The starting design was a helical minibinder of 94 residues, set against integration host factor, a bacterial DNA-bending protein. Its third helix lay across the target's strands and neighboring helices, with support from its first.

Target sequence: MRKPELAAVIADKADLTKEKANQVLNAILDSITGALDKDTVTLVGFGTFEKRHRGARTGKNPQTGEPVKIKASNTVAFKPGKNLRDEVNEAKKAAKPAKKGK

Starting binder sequence: SMFMSKEMLEAMLRVFLAIIEEFKKAPEIKEAGEALEKKAEKILKKVEEKELSKKELRELYIEAGELFAEILENYIEYKEVEKERKKKKKKKNH

Folding the sequences together gives this model.
């Protein structure tokens, strides 16, 4: 039931080895995460990704109540673009239906 | 790359699963990778249903985008862990 690995699909479609397809995937990931260090990354028609840095802080151990140092971390947020978030008040627009059979 | 089809979403999720499989090899993020895998498989099952409304498809794309954000987040951590291992190796060799 497992589908073929994506690398194998890319290799077949682009006439590449599986190893080369994996290198391409890693290059794409490096490019996106590298760009996130300096700016947001927007995929037109999809949405925007933003890297956020959370600094180190002190929390509490929930079992003992003792202070616990929480390590600094990076998070990535996704903001859906207009095309994906265009669900605003579809119920309110039911009286004038937007047909989906385009 | 201007349209968001059911087929494109399936392809995206299969890419995500391939990336996650590589993450799971690093012990520091294996548990997170397993959680990401379950999320991706859940979305993929929904996408493979025969009848999805336009709204349902958009909602699944939003879920996929949020999942990809988590994937990027873990990829950043993976590269940081890899960099730390290289630094330790250099100090040990010297």
């Amino acid at each position: 039931m497992r589908k073929p690995e994506l690398a194998a699909v890319i290799a077949d479609k682009a006439d590449l080895t599986k190893e080369k397809a994996n290198q391409v995937l890693n290059a794409i990931l490096d490019s996106i995460t590298g760009a996130l260090d300096k700016d947001t990354v927007t995929l037109v028609g999809f949405g925007t990704f933003e890297k956020r840095h959370r600094g180190a802080r002190t929390g509490k151990n929930p079992q003992t109540g003792e202070p616990v140092k929480i390590k600094a971390s990076n998070t990535v947020a996704f903001k859906p673009g207009k095309n994906l978030r265009d669900e605003v008040n579809e119920a309110k627009k039911a009286a004038k239906p937007a047909k989906k059979g385009k | 790359s201007m349209f968001m089809s059911k087929e494109m979403l399936e392809a995206m999720l299969r890419v995500f699963l391939a990336i996650i499989e590589e993450f799971k090899k690093a012990p520091e993020i294996k548990e997170a990778g397993e959680a990401l895998e379950k999320k991706a498989e859940k979305i993929l099952k929904k996408v493979e249903e025969k009848e999805l409304s336009k709204k349902e498809l958009r909602e699944l794309y939003i879920e996929a985008g949020e999942l990809f954000a988590e994937i990027l987040e873990n990829y950043i951590e993976y590269k940081e862990v890899e960099k730390e291992r290289k630094k330790k190796k250099k100090k040990k060799n010297h």

Binder Y61 and I62 rested on a nonpolar patch formed by target F46, P80 and L84, while binder F68, A69 and L72 gathered around target F49. Farther along, binder E73 made a hydrogen bond to the backbone of target V76, and binder Y75 another to target D30.

All structures and binding outcomes here were computed, not measured. Each mutant was made from the best design so far, the incumbent, and compared with it.

## Mutant 1: L44F and K79I

Binder L44, in the second helix, had no lasting contact with the target, and K79, in the third, only grazed target D30. With L44F and K79I, predicted binding was weaker, and the starting design stayed. No reliable bound arrangement emerged, so contacts could not explain the loss.

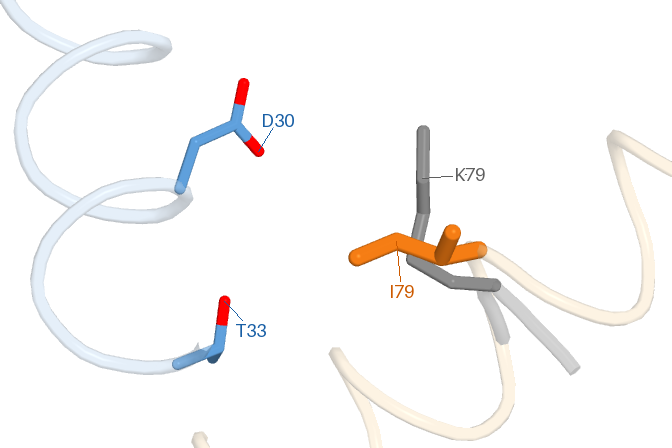
K79I beside target D30 and T33, with the old side chain gray, the new one orange and target residues blue. These views use one predicted model apiece and draw its polar contacts as dashes; some don't hold up in repeat predictions, and the text doesn't count them.

## Mutant 2: V15K and E73F

V15K changed a first-helix valine resting on target L6, and E73F the glutamate lying along target T75 and V76. The modelled interface deteriorated sharply, and neither replacement was kept. The mutant could not be placed with confidence. A charge beside leucine or a bulky ring against the strand could each have been responsible.

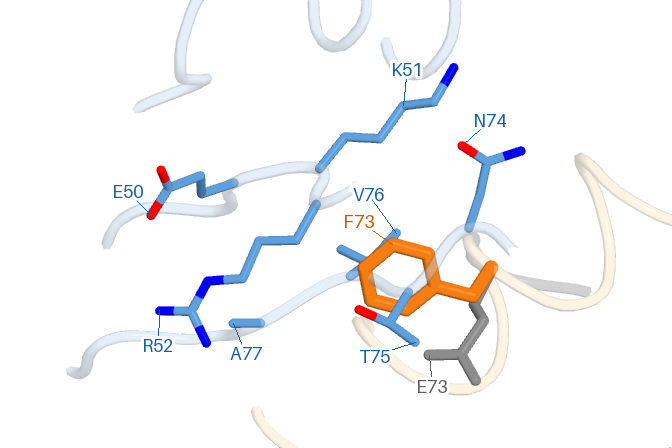
E73F, overlaid on the earlier design's pose, near target K51, N74, T75 and V76.

## Mutant 3: Y61F and L72Y

Both replacements fell in the third helix, where Y61 touched target F46 and L84, and L72 sat among target I32, T33, F49 and V76. The predicted effect was strongly negative, and the pair was dropped. No dependable pose was found. Tyrosine may have been too large for the leucine's pocket, although the loss of the hydroxyl at 61 was not tested separately.

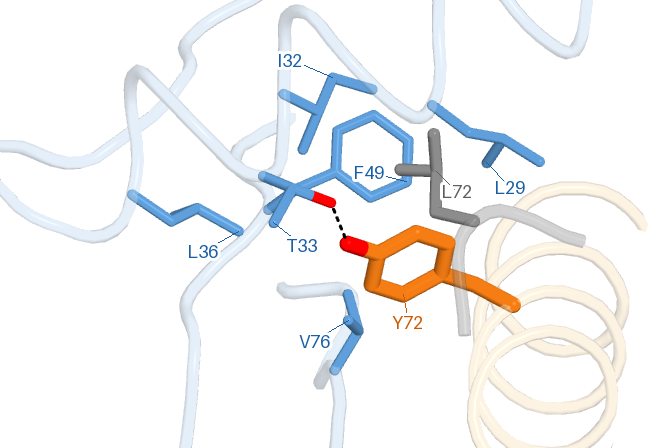
L72Y among target L29, I32, T33, L36, F49 and V76.

## Mutant 4: R14Y and E22M

R14Y and E22M replaced two charged first-helix residues, neither in steady contact with the target. Predicted binding was stronger, and this mutant became the incumbent. Binder M22 lay against target N22, L25 and N26, Y14 brushed target K3, and binder F3 gained contact with target G45. A flexible nonpolar chain reaching L25 plausibly extended the interface, but the credit could not be divided between the replacements.

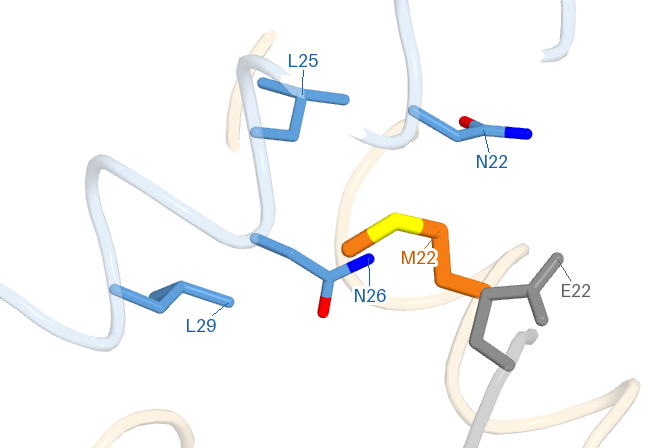
E22M beside target N22, L25, N26 and L29.

## Mutant 5: M4I

Binder M4, in the N-terminal loop, leaned on target L84. M4I was predicted to be harmless but brought no gain, so methionine stayed. Isoleucine touched target N83 as well as L84, suggesting that either nonpolar shape could serve at this edge.

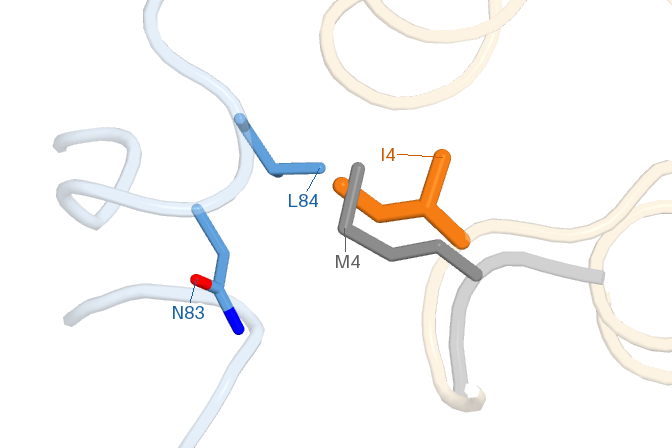
M4I next to target N83 and L84.

## Mutant 6: A69M

A69M lengthened a third-helix side chain whose methyl group faced target F49 and V76. The modelled interaction got much weaker, and alanine was retained. No convincing complex emerged. The helix probably approached the strands too closely here to leave room for methionine.

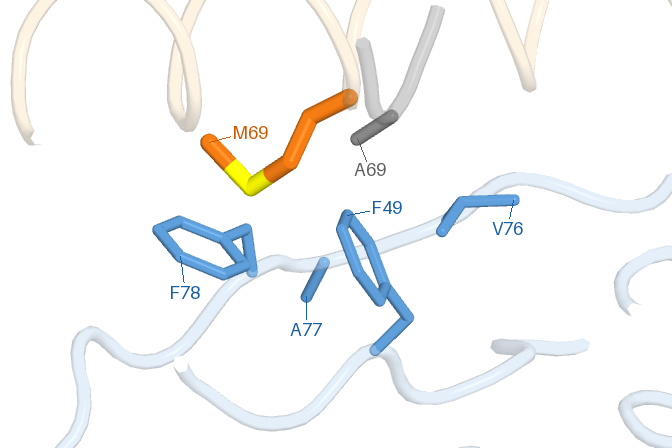
A69M facing target F49, V76, A77 and F78.

## Mutant 7: E21D

E21D shortened an acidic first-helix residue that had no regular partner on the target. Predicted binding was essentially unchanged, and the incumbent stood. Aspartate lay near the like charge of target E5, and binder F3 lost contact with target G45, but neither seemed to matter much.

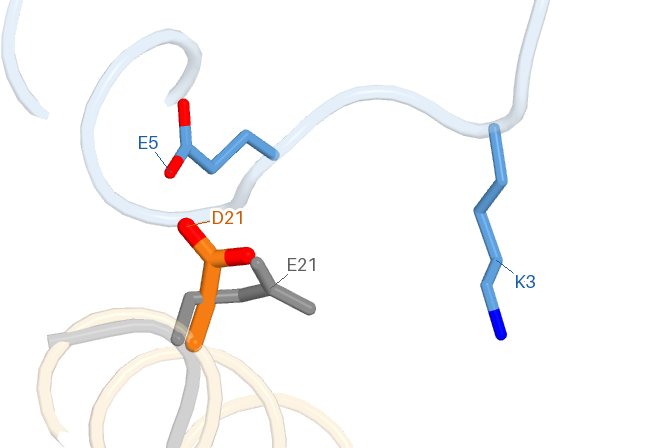
E21D near target K3 and E5.

## Mutant 8: I19V and E73P

I19V trimmed a first-helix residue resting on target L29, while E73P replaced the glutamate bonded to the backbone of target V76. The pair was predicted to be harmful and was set aside. The binder shifted, with V19 reaching target L25 as well as L29, while binder M22 left L25 and binder I76 left target K51. P73 still touched V76, without the hydrogen bond. That loss, or proline's tendency to distort a helix, may have contributed.

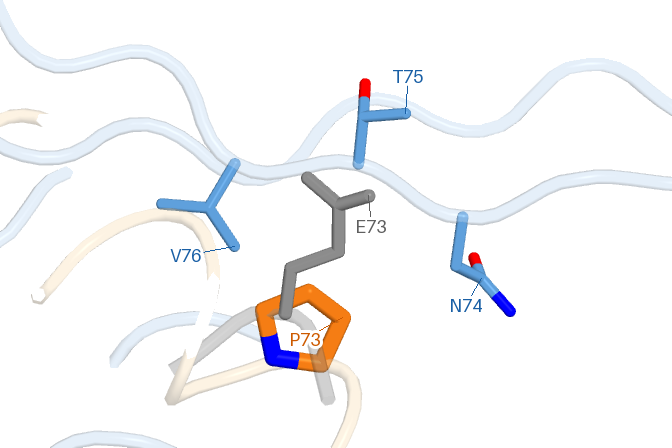
E73P along target N74, T75 and V76.

## Mutant 9: F3T and F23V

F3T and F23V removed two binder rings, one in the loop lying on target G45 and F46, the other in the first helix just reaching target L29. The modelled interface deteriorated, so both phenylalanines remained. Neither smaller residue kept a lasting contact. Lost nonpolar packing may have outweighed a new salt bridge between binder K79 and target D30.

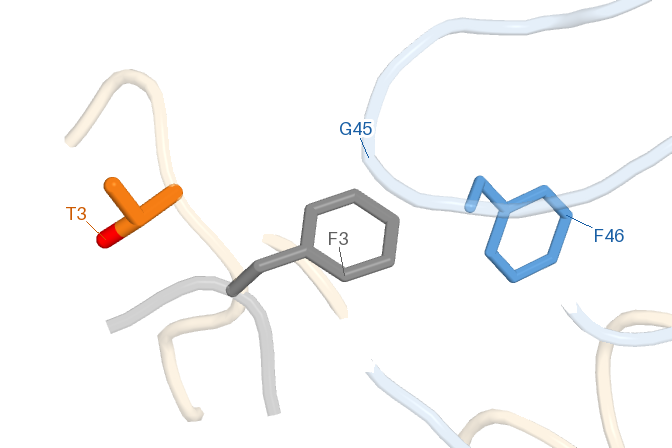
F3T beside target G45 and F46.

## Mutant 10: M22L and E73L

Leucine replaced both binder M22, which lay on target N22, L25 and N26, and binder E73, which met target T75 and V76. Predicted binding was far weaker, and the incumbent held. L22 only skimmed target N26. L73 touched target N74, T75 and V76, but its side chain could form no hydrogen bond. Every mutant lacking E73 had fared worse, hinting that this bond mattered, though each carried a second replacement.

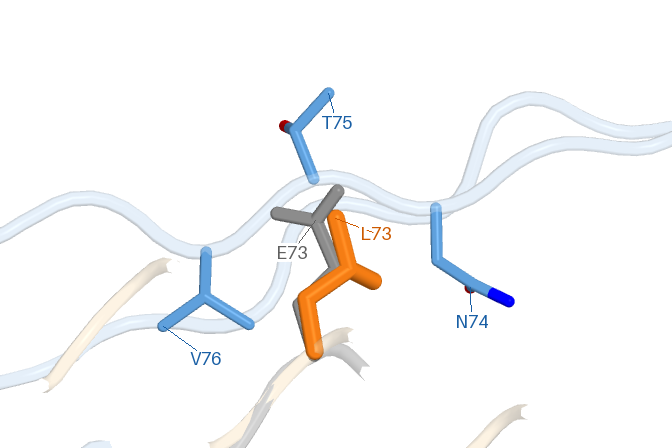
E73L against target N74, T75 and V76.

## Mutant 11: F3W

F3W enlarged the binder's loop ring that rested on target G45 and F46. The predicted effect was neutral, and the replacement was not adopted. Tryptophan found no stable contact, and binder M4 came away from target L84. These loop contacts apparently contributed little.

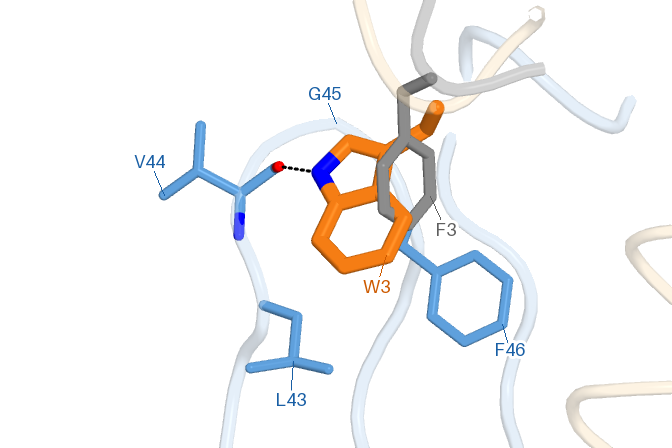
F3W near target L43, V44, G45 and F46.

## Mutant 12: M12H

Binder M12, in the first helix, lay against target F46. With M12H the modelled interaction got stronger, giving a new incumbent. Histidine kept the contact with F46, which binder A64 now joined. Binder Y61 reached target G45 as binder F3 left it, and binder E41 met target K3. The compact ring may have suited the aromatic F46 and let neighboring residues settle closer.

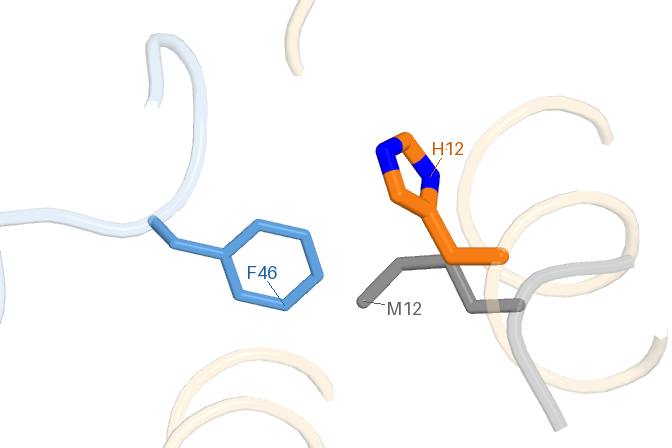
M12H next to target F46.

## Mutant 13: M22S and G65L

M22S shortened the methionine on target N22, L25 and N26, and G65L added a side chain where the third helix lightly touched target F46, F49 and F78. Together they were predicted to be very harmful and were discarded. No trustworthy pose remained. Leucine may have collided with the aromatic cluster, while serine probably gave up the methionine's packing.

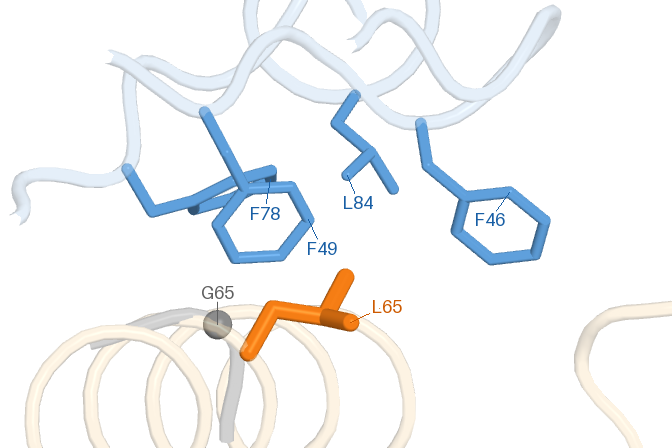
G65L facing target F46, F49, F78 and L84.

## Mutant 14: E41Q and R58Y

Binder E41, in the second helix, formed a salt bridge with target K3, and R58, in the third, touched target L84. E41Q and R58Y left predicted binding about the same and were not carried forward. Q41 lost hold of K3, whereas Y58 spread over target N83, L84 and E87. A loss and a gain may have cancelled, or both may have been minor.

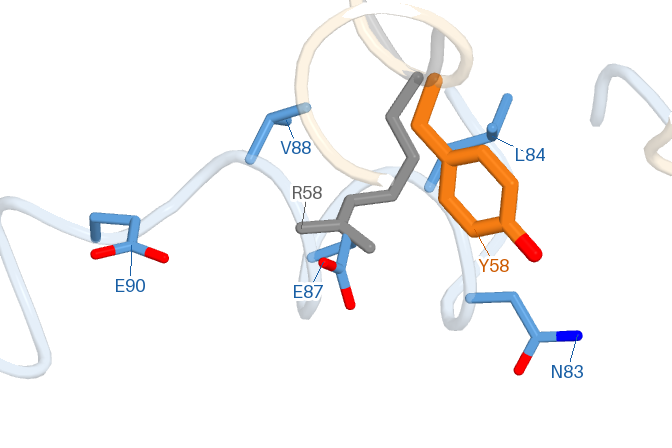
R58Y beside target N83, L84, E87, V88 and E90.

## Mutant 15: F3W and E21K

By now binder F3 rested on target V44, and binder E21 grazed target K3. The predicted effect of F3W with E21K was negative, leaving the incumbent in place. W3 stayed on V44 and K21 found no partner, while binder E37 lost its salt bridge to K3 and binder E41 its packing there. Since F3W alone had been neutral, repulsion between the lysines was a plausible cause, though that test had used an earlier incumbent.

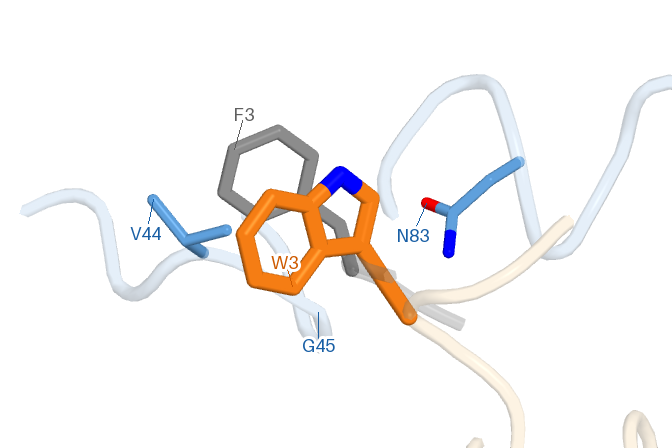
F3W near target V44, G45 and N83.

## Mutant 16: R58A

R58A cut the third-helix arginine on target L84 back to a methyl group. The modelled interface improved, and the mutant took over as incumbent. Alanine touched target L84 and E87, binder M4 and K54 also reached E87, and binder K55 met target V88. Removing a long, charged chain may have let the helices approach, although size alone was an incomplete explanation, since tyrosine had been tolerated alongside E41Q.

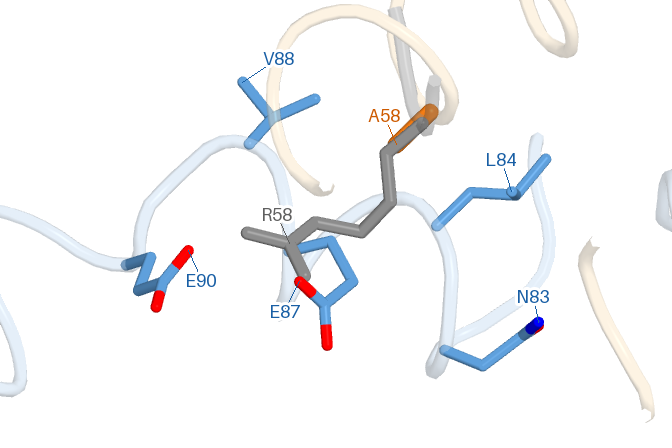
R58A opposite target N83, L84, E87, V88 and E90.

## Mutant 17: M22H and Y61I

M22H altered the binder's contact with target L25 and N26, and Y61I replaced the ring covering target G45, F46 and L84. The modelled interaction got weaker, and both were rejected. H22 made hydrogen bonds to target N22 and N26, while I61 kept F46 and L84 but lost G45. Such bonds compete with water and perhaps could not repay the reduced packing.

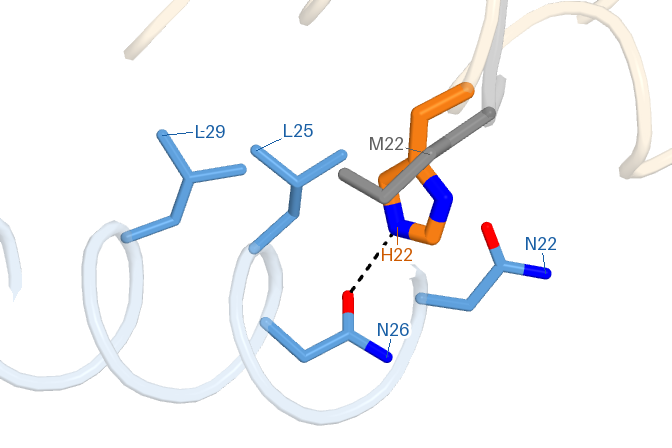
M22H beside target N22, L25, N26 and L29.

## The resulting design

The best design was mutant 16, carrying M12H, R14Y, E22M and R58A. Its predicted binding was far stronger than that of the starting design, and its interface was modelled with confidence.

Final binder sequence: SMFMSKEMLEAHLYVFLAIIEMFKKAPEIKEAGEALEKKAEKILKKVEEKELSKKELAELYIEAGELFAEILENYIEYKEVEKERKKKKKKKNH

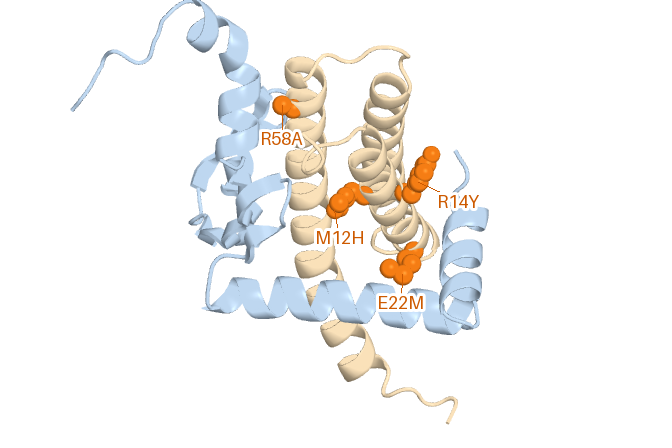
The final complex, with the target pale blue, the binder pale orange and side chains that differ from the start as orange spheres.

Against this target, the predictions favored a closely fitted, largely nonpolar third helix. Binder Y61 and I62 covered the patch around target F46 and L84, and binder F68 and L72 the one around target I32 and F49. Small residues suited the close approaches: alanine at binder 58 and 69, and probably glycine at 65. Polar anchors bordered this core, with binder E73 bonded to the backbone of target V76, and binder Y75 and K79 engaging target D30.

In the first helix, the predictions favored histidine at 12 against target F46 and, on evidence from paired replacements only, methionine at 22 along target L25 and N26. The binder's N-terminal loop tolerated other large nonpolar residues. The clearest thing to avoid was bulk at binder 69. Less certainly, the predictions also argued against enlarging 65 or 72, placing lysine at 15 or 21, and giving up the glutamate at 73 or the tyrosine at 61.